Student: The target is the FeMo cofactor biosynthesis protein NifB.

Target sequence: MVLVSIRVAVASNDGKYVNQHFGHAQQFLIFDVDLDGAYEFLELRKNVLSCKGGESNENERMETLKIIKDCDAVVVSRIGQGAANFLVSHGIKPYMIPDFIDNALEKLTKD

Starting minibinder sequence: MSEDERLEIKVREMLDRAKELGERGDEESKEEFKEVMAEIFRLARKIKDPKRSNRLMLEALVVLIKWANNN

The predicted pose of the binder on its target:
């Protein structure tokens, strides 16, 4: 069975909950999610959150984008409007779903 | 026993092995841990029932993340 799928980055530090804010997420769990509710964990991607060149939030957003640019969506516990607008402008849909990862991915497929 | 049940038993045995490897600190055990986890995810994807596959994948993910946080 060939199904349409989307790639989703999940901000979680324990593998159970969507519990990381976008701006502070140290890692993303990458899933391919089929619209029929099946999903596949692909990999863990570490986020590089460092003080590079003295630039702060804008540089950090660009570094995070490099990590998740192949994703269609990102699921986080919270995200500021500026970061959300930044992601949308780069083709990544932000979702704020502070729930178990299983529930969050299910809610995303029902959207 | 169904193929899905057979696969689940195998995955759970391999999860036990992964947890044992994760408690060691040497580089060979870290490399074997990664190999075992990769196989666990590969086997879980073969499970036809999506609820069973999803559950096992998330259980494996918890093991992987605990290990990654300590290593």
């Amino acid at each position: 069975m060939v199904l349409v799928s989307i790639r989703v980055a999940v901000a979680s530090n324990d593998g159970k909950y969507v519990n990381q804010h976008f701006g502070h997420a140290q890692q993303f769990l990458i899933f391919d999610v089929d619209l029929d509710g099946a999903y596949e964990f692909l990999e863990l991607r570490k986020n590089v959150l460092s003080c590079k060149g003295g630039e702060s939030n804008e540089n950090e957003r660009m570094e995070t984008l490099k990590i998740i640019k192949d994703c269609d969506a990102v699921v986080v516990s919270r995200i500021g409007q500026g970061a959300a607008n930044f992601l949308v402008s780069h083709g990544i849909k932000p979702y704020m779903i502070p729930d178990f990862i299983d529930n969050a991915l299910e809610k995303l497929t029902k959207d | 026993m169904s193929e899905d049940e057979r696969l689940e038993i195998k995955v759970r045995e391999m999860l036990d092995r992964a947890k044992e490897l994760g408690e060691r600190g040497d580089e060979e055990s870290k490399e074997e841990f990664k190999e075992v986890m990769a196989e666990i995810f590969r086997l879980a994807r073969k499970i036809k029932d999506p609820k069973r596959s999803n559950r096992l994948m998330l259980e494996a993910l918890v093991v992987l993340i605990k290990w990654a946080n300590n290593n």

Tutor: All the structures and binding effects we discuss are computed predictions, and none is a measurement.

Student: What does the replacement I65F do in the binder's third helix?

Tutor: The starting design has no reliably modelled position on the target, so the partners of Ile65 are unknown. Predicted binding is reduced. This candidate cannot be placed reliably either, which leaves the loss unexplained.

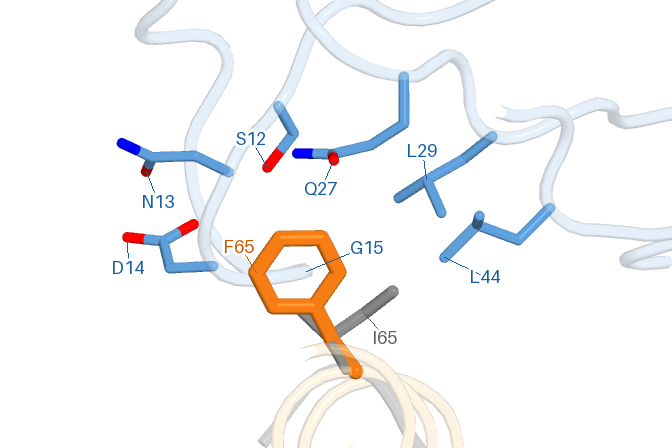
Binder replacement I65F, with the old side chain in gray, the new one in orange and target residues, including Asp14, Gly15 and Leu29, in blue. Only one of the repeated predictions is pictured each time, with dashes for its possible hydrogen bonds; only those that persist from model to model count as bonds in the text.

Student: And L64W, one position earlier?

Tutor: Leu64 has no dependable contacts in the parent sequence, meaning the best design so far. With tryptophan, predicted binding is essentially unchanged. The placement stays uncertain, and the replacement is not kept.

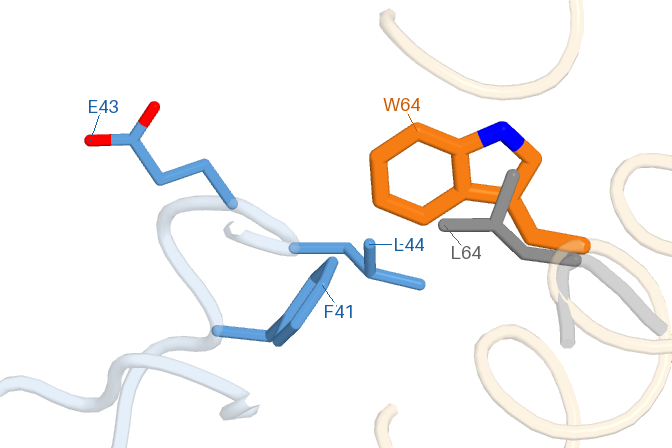
Binder replacement L64W, with target Phe41, Glu43 and Leu44.

Student: What about F41I, in the binder's second helix?

Tutor: What the binder's Phe41 touches is likewise unclear. Isoleucine is predicted to weaken binding. An aromatic ring is gone, but no trustworthy contacts show why that matters.

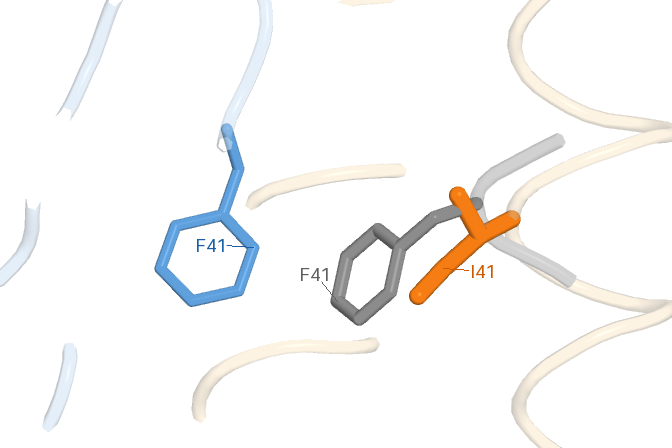
Binder replacement F41I, with the target's own Phe41.

Student: How does L58H fare in the third helix?

Tutor: Binder Leu58 has no assignable partners here. The replacement is predicted to impair binding. Histidine is more polar than leucine, though without a settled complex any explanation is a guess.

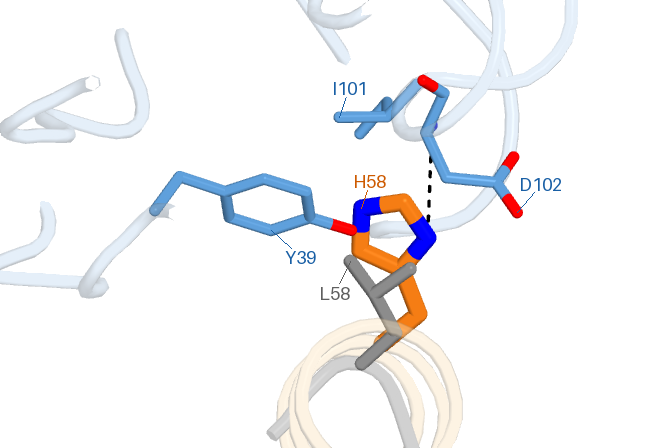
Binder replacement L58H, with target Tyr39, Ile101 and Asp102.

Student: And a larger ring there, L58Y?

Tutor: Against the same leucine, with its contacts unresolved, predicted binding is reduced. Tyrosine's contacts are uncertain too. Perhaps this position suits a branched aliphatic side chain better than a flat ring.

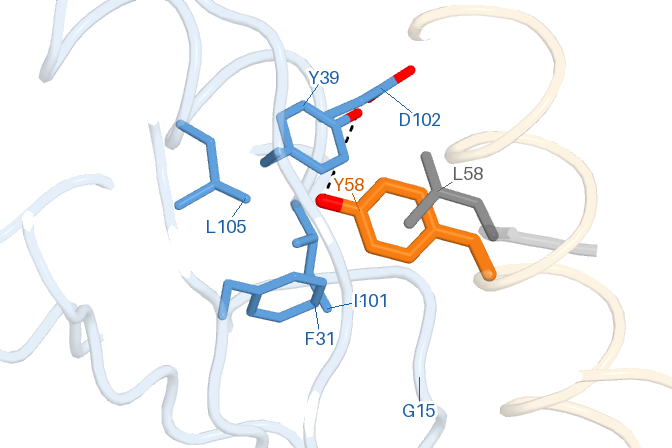
Binder replacement L58Y, with target residues including Phe31, Tyr39 and Asp102.

Student: What happens with N54L, a turn earlier on that helix?

Tutor: The partners of binder Asn54 are undefined in the parent sequence. Leucine is predicted to weaken binding. It has a similar size but no hydrogen-bonding amide, a possible cause that this uncertain complex cannot confirm.

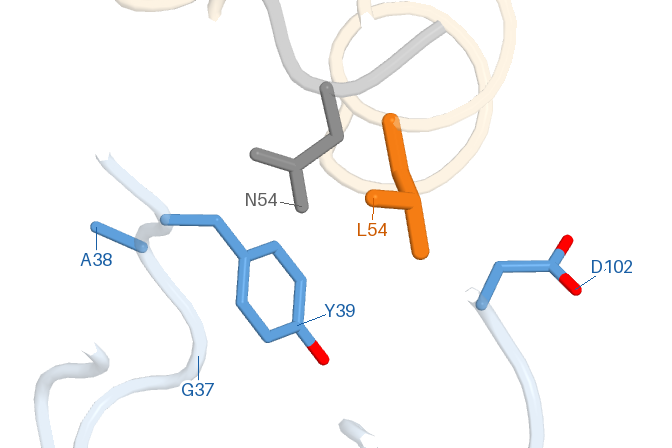
Binder replacement N54L, with target Gly37, Ala38, Tyr39 and Asp102.

Student: What about V62S, also in the third helix?

Tutor: Binder Val62 cannot be tied to any target residue at this stage. Predicted binding is reduced with serine. The side chain becomes smaller and polar, but no reliable contacts account for the result.

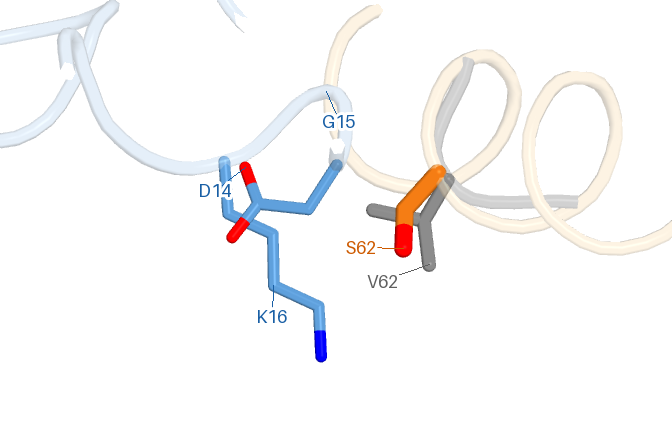
Binder replacement V62S, with target Asp14, Gly15 and Lys16.

Student: Back at binder position 54, what does N54I do?

Tutor: The asparagine's contacts remain unknown, and isoleucine is predicted to impair binding. This candidate also lacks a clear placement. Like leucine, isoleucine removes the amide, which may be their shared cost.

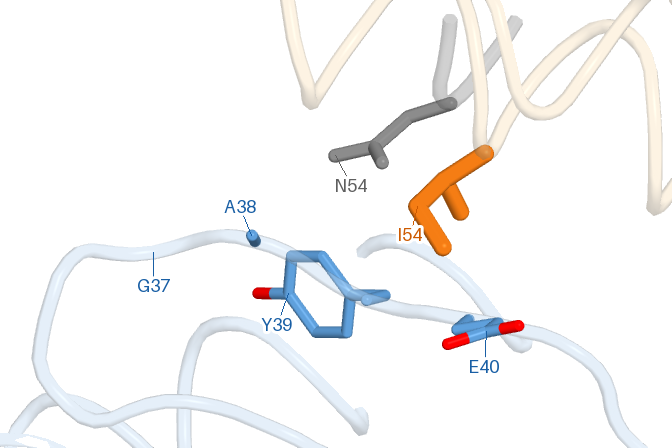
Binder replacement N54I, with target Gly37, Ala38, Tyr39 and Glu40.

Student: E31K reverses a charge in the second helix. What follows?

Tutor: Binder Glu31 has no established partner, and predicted binding is about the same with lysine. The complex is still unresolved, and the starting design remains the parent sequence.

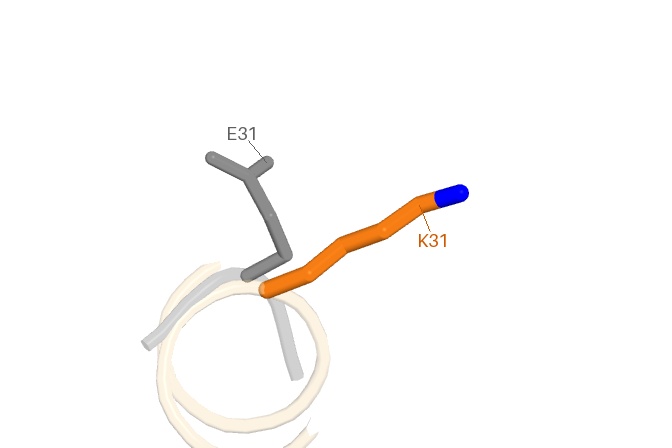
Binder replacement E31K, with no target residue near enough to be drawn.

Student: And M57Q, in the third helix?

Tutor: Binder Met57 has no contacts that can be trusted. Glutamine is predicted to strengthen binding greatly, and this candidate becomes the parent sequence. The binder now has a well-defined position, with Gln57 hydrogen bonding to the backbone of target Tyr39 and Phe41, both in a strand. Unlike methionine, glutamine has an amide that can both donate and accept hydrogen bonds, so it probably anchors the helix against the strand's exposed backbone.

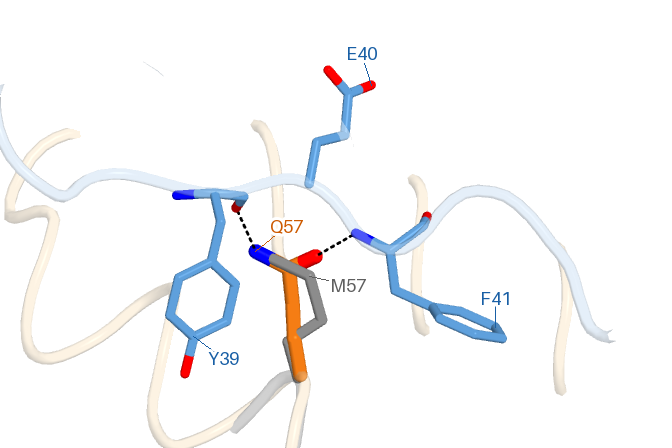
Binder replacement M57Q, with target Tyr39, Glu40 and Phe41.

Student: With Gln57 carried forward, what does L58F do next door?

Tutor: Binder Leu58 now rests against target Phe31, Tyr39 and Asp102. Predicted binding is sharply reduced. Phe58 touches target Lys16 and Asp102 but neither aromatic residue, although binder Leu61 picks up target Phe31. The ring seems a poor fit for leucine's space, consistent with the histidine and tyrosine candidates.

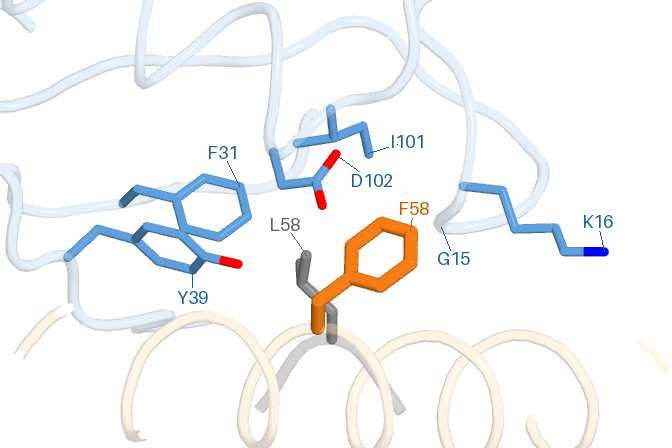
Binder replacement L58F, with target residues including Lys16, Phe31, Tyr39 and Asp102.

Student: What about R45D, in the second helix?

Tutor: Binder Arg45 lies against target Glu40 and forms a salt bridge with it. Aspartate is predicted to impair binding severely. It still touches Glu40, but now two negative charges sit together, so an attraction probably turns into a repulsion.

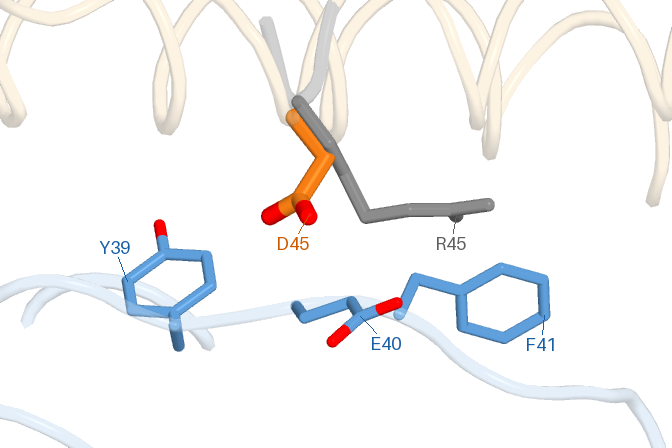
Binder replacement R45D, with target Tyr39, Glu40 and Phe41.

Student: How does I65H compare with the parent sequence?

Tutor: Binder Ile65 contacts Asp14 and Gly15 in a target loop, along with the target's strand residues Leu29 and Leu44. Histidine is predicted to weaken binding greatly. The binder loses its dependable placement, so no new contacts can be named. Since phenylalanine also ranks below isoleucine, aliphatic shape may matter here as well as hydrophobicity.

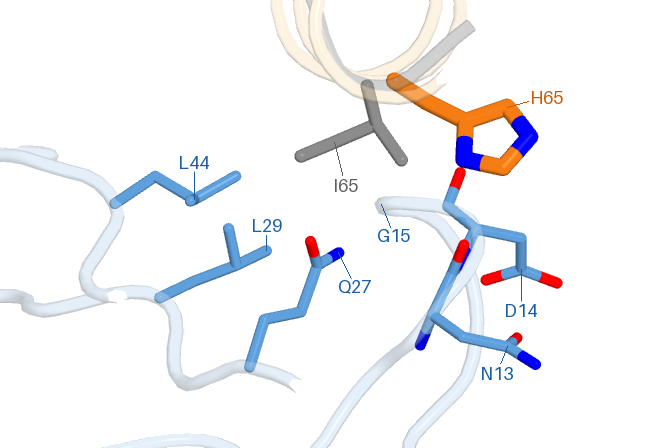
Binder replacement I65H, with target residues including Asp14, Gly15, Leu29 and Leu44.

Student: What does N54F do?

Tutor: Binder Asn54 hydrogen bonds to the backbone of target Gly37 and Tyr39, and also leans on Tyr39. Predicted binding is greatly reduced. Phe54 reaches target Phe31, Tyr39, Asp102 and Leu105, but the hydrogen bonds vanish. Binder Pro50 also loses target Ala38, and binder Leu58 loses target Tyr39. The added packing apparently cannot make up for the missing amide and the disturbed neighbours.

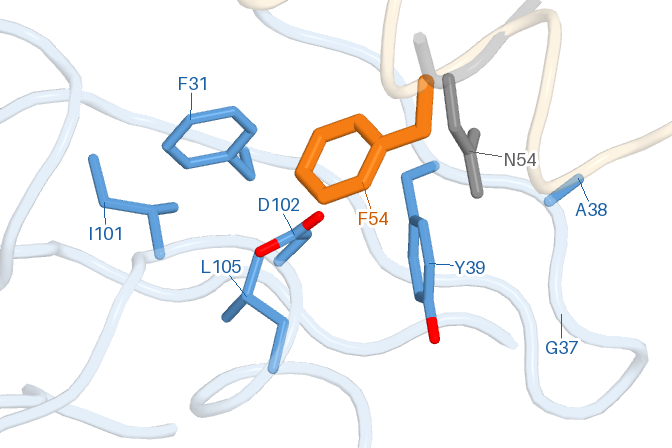
Binder replacement N54F, with target residues including Phe31, Gly37, Tyr39, Asp102 and Leu105.

Student: And P50H, near the beginning of the third helix?

Tutor: Binder Pro50 sits against target Ala38. Predicted binding is improved, so His50 joins Gln57 in the parent sequence. Histidine touches the same alanine, and the contacts therefore do not explain the gain.

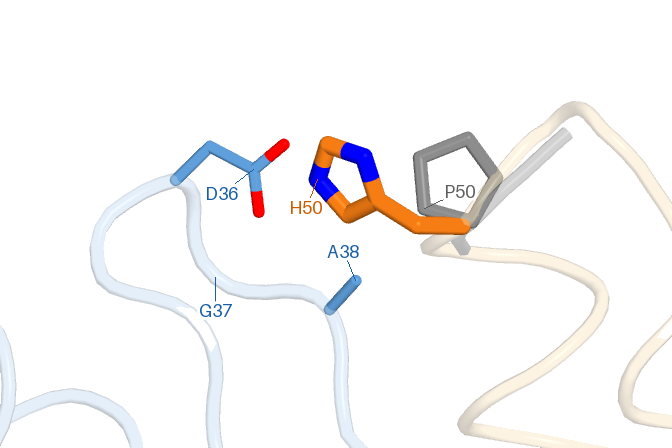
Binder replacement P50H, with target Asp36, Gly37 and Ala38.

Student: What comes of L61V, midway along that helix?

Tutor: Binder Leu61 contacts target Gly15, Leu29 and Phe41. Valine is predicted to improve binding and is carried forward. It keeps Leu29 and Phe41, while binder Val62 takes over the contact with Gly15. Elsewhere, binder Ile65 loses target Leu44, and binder Arg45 and Asn69 lose hydrogen bonds to the backbone of target Phe41 and Asn13, respectively. The shorter side chain may let the helix settle more comfortably, though the contacts alone do not account for the improvement.

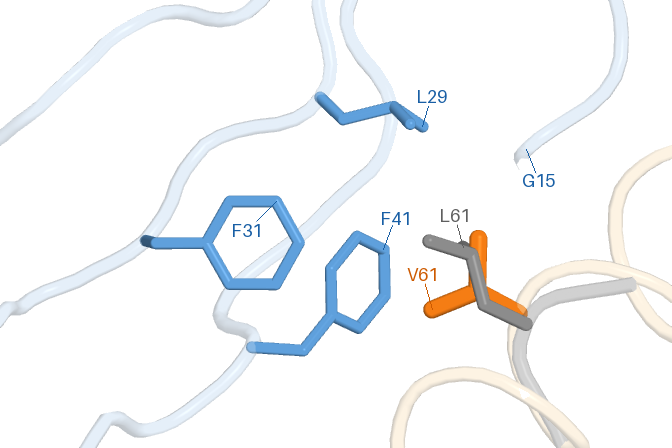
Binder replacement L61V, with target Gly15, Leu29, Phe31 and Phe41.

Student: How does N54Y fare in this parent sequence?

Tutor: Binder Asn54 still touches target Tyr39 and bonds to the backbone of Gly37 and Tyr39. Tyrosine is predicted to weaken binding by a wide margin. It lies against target Tyr39 and Asp102, and binder Leu58 gains target Ile101, but the backbone bonds are lost. As with leucine, isoleucine and phenylalanine, the likeliest cause is removal of the small amide.

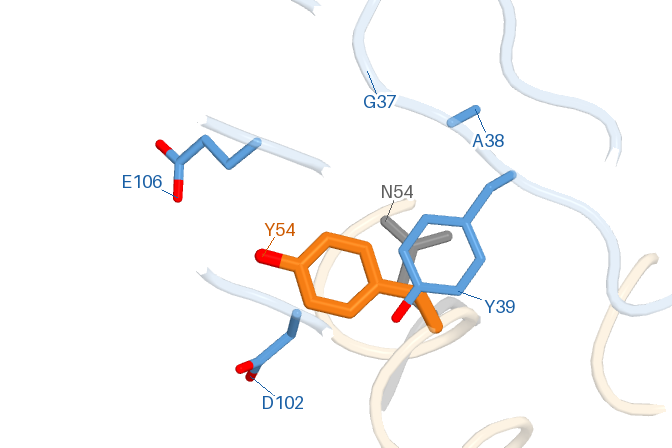
Binder replacement N54Y, with target residues including Gly37, Tyr39 and Asp102.

Student: Which candidate ranks highest overall?

Tutor: The one carrying P50H, M57Q and L61V. Its predicted binding is greatly improved over the starting design, and its interface is modelled with confidence.

Its sequence is: MSEDERLEIKVREMLDRAKELGERGDEESKEEFKEVMAEIFRLARKIKDHKRSNRLQLEAVVVLIKWANNN

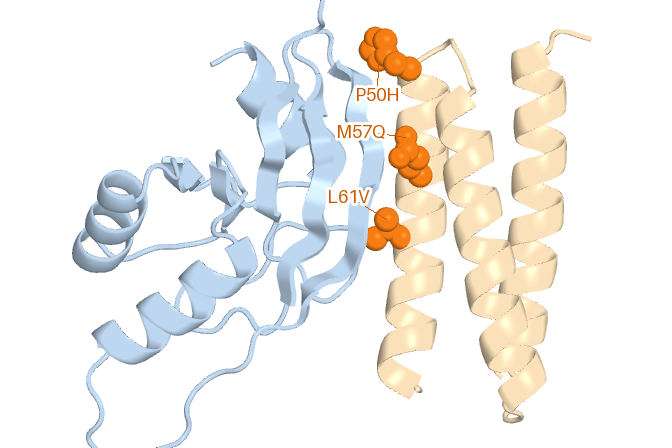
The whole final complex, with the target in pale blue, the binder in pale orange and the side chains changed by P50H, M57Q and L61V as orange spheres.

Student: So what does this target want from a binder?

Tutor: The predictions favor a helix that offers amide side chains to the target's strand backbone from Gly37 to Phe41. Binder Gln57 and Asn54 fill that role, and every more hydrophobic alternative at those positions ranks lower.

Further along the helix, they favor branched aliphatic residues: binder Leu58 against target Phe31, Tyr39 and Asp102, the compact Val61 against target Leu29 and Phe41, Val62 against target Gly15 and Lys16, and Ile65 against target Asp14 and Leu29. Binder Phe41 and Leu64 both meet the target's Phe41. The evidence for binder positions 41, 62 and 64 is thinner, since each has just one replacement, in a design with no settled placement.

Beside target Glu40, the predictions prefer arginine to aspartate at binder position 45, although the final model shows only packing there, without the salt bridge. They also prefer histidine to proline at binder position 50, which ends up against target Gly37 and Ala38.

For predicted binding, the things to avoid in the binder are losing either amide at 54 and 57, putting rings at 58 or 65, and placing a negative charge at 45.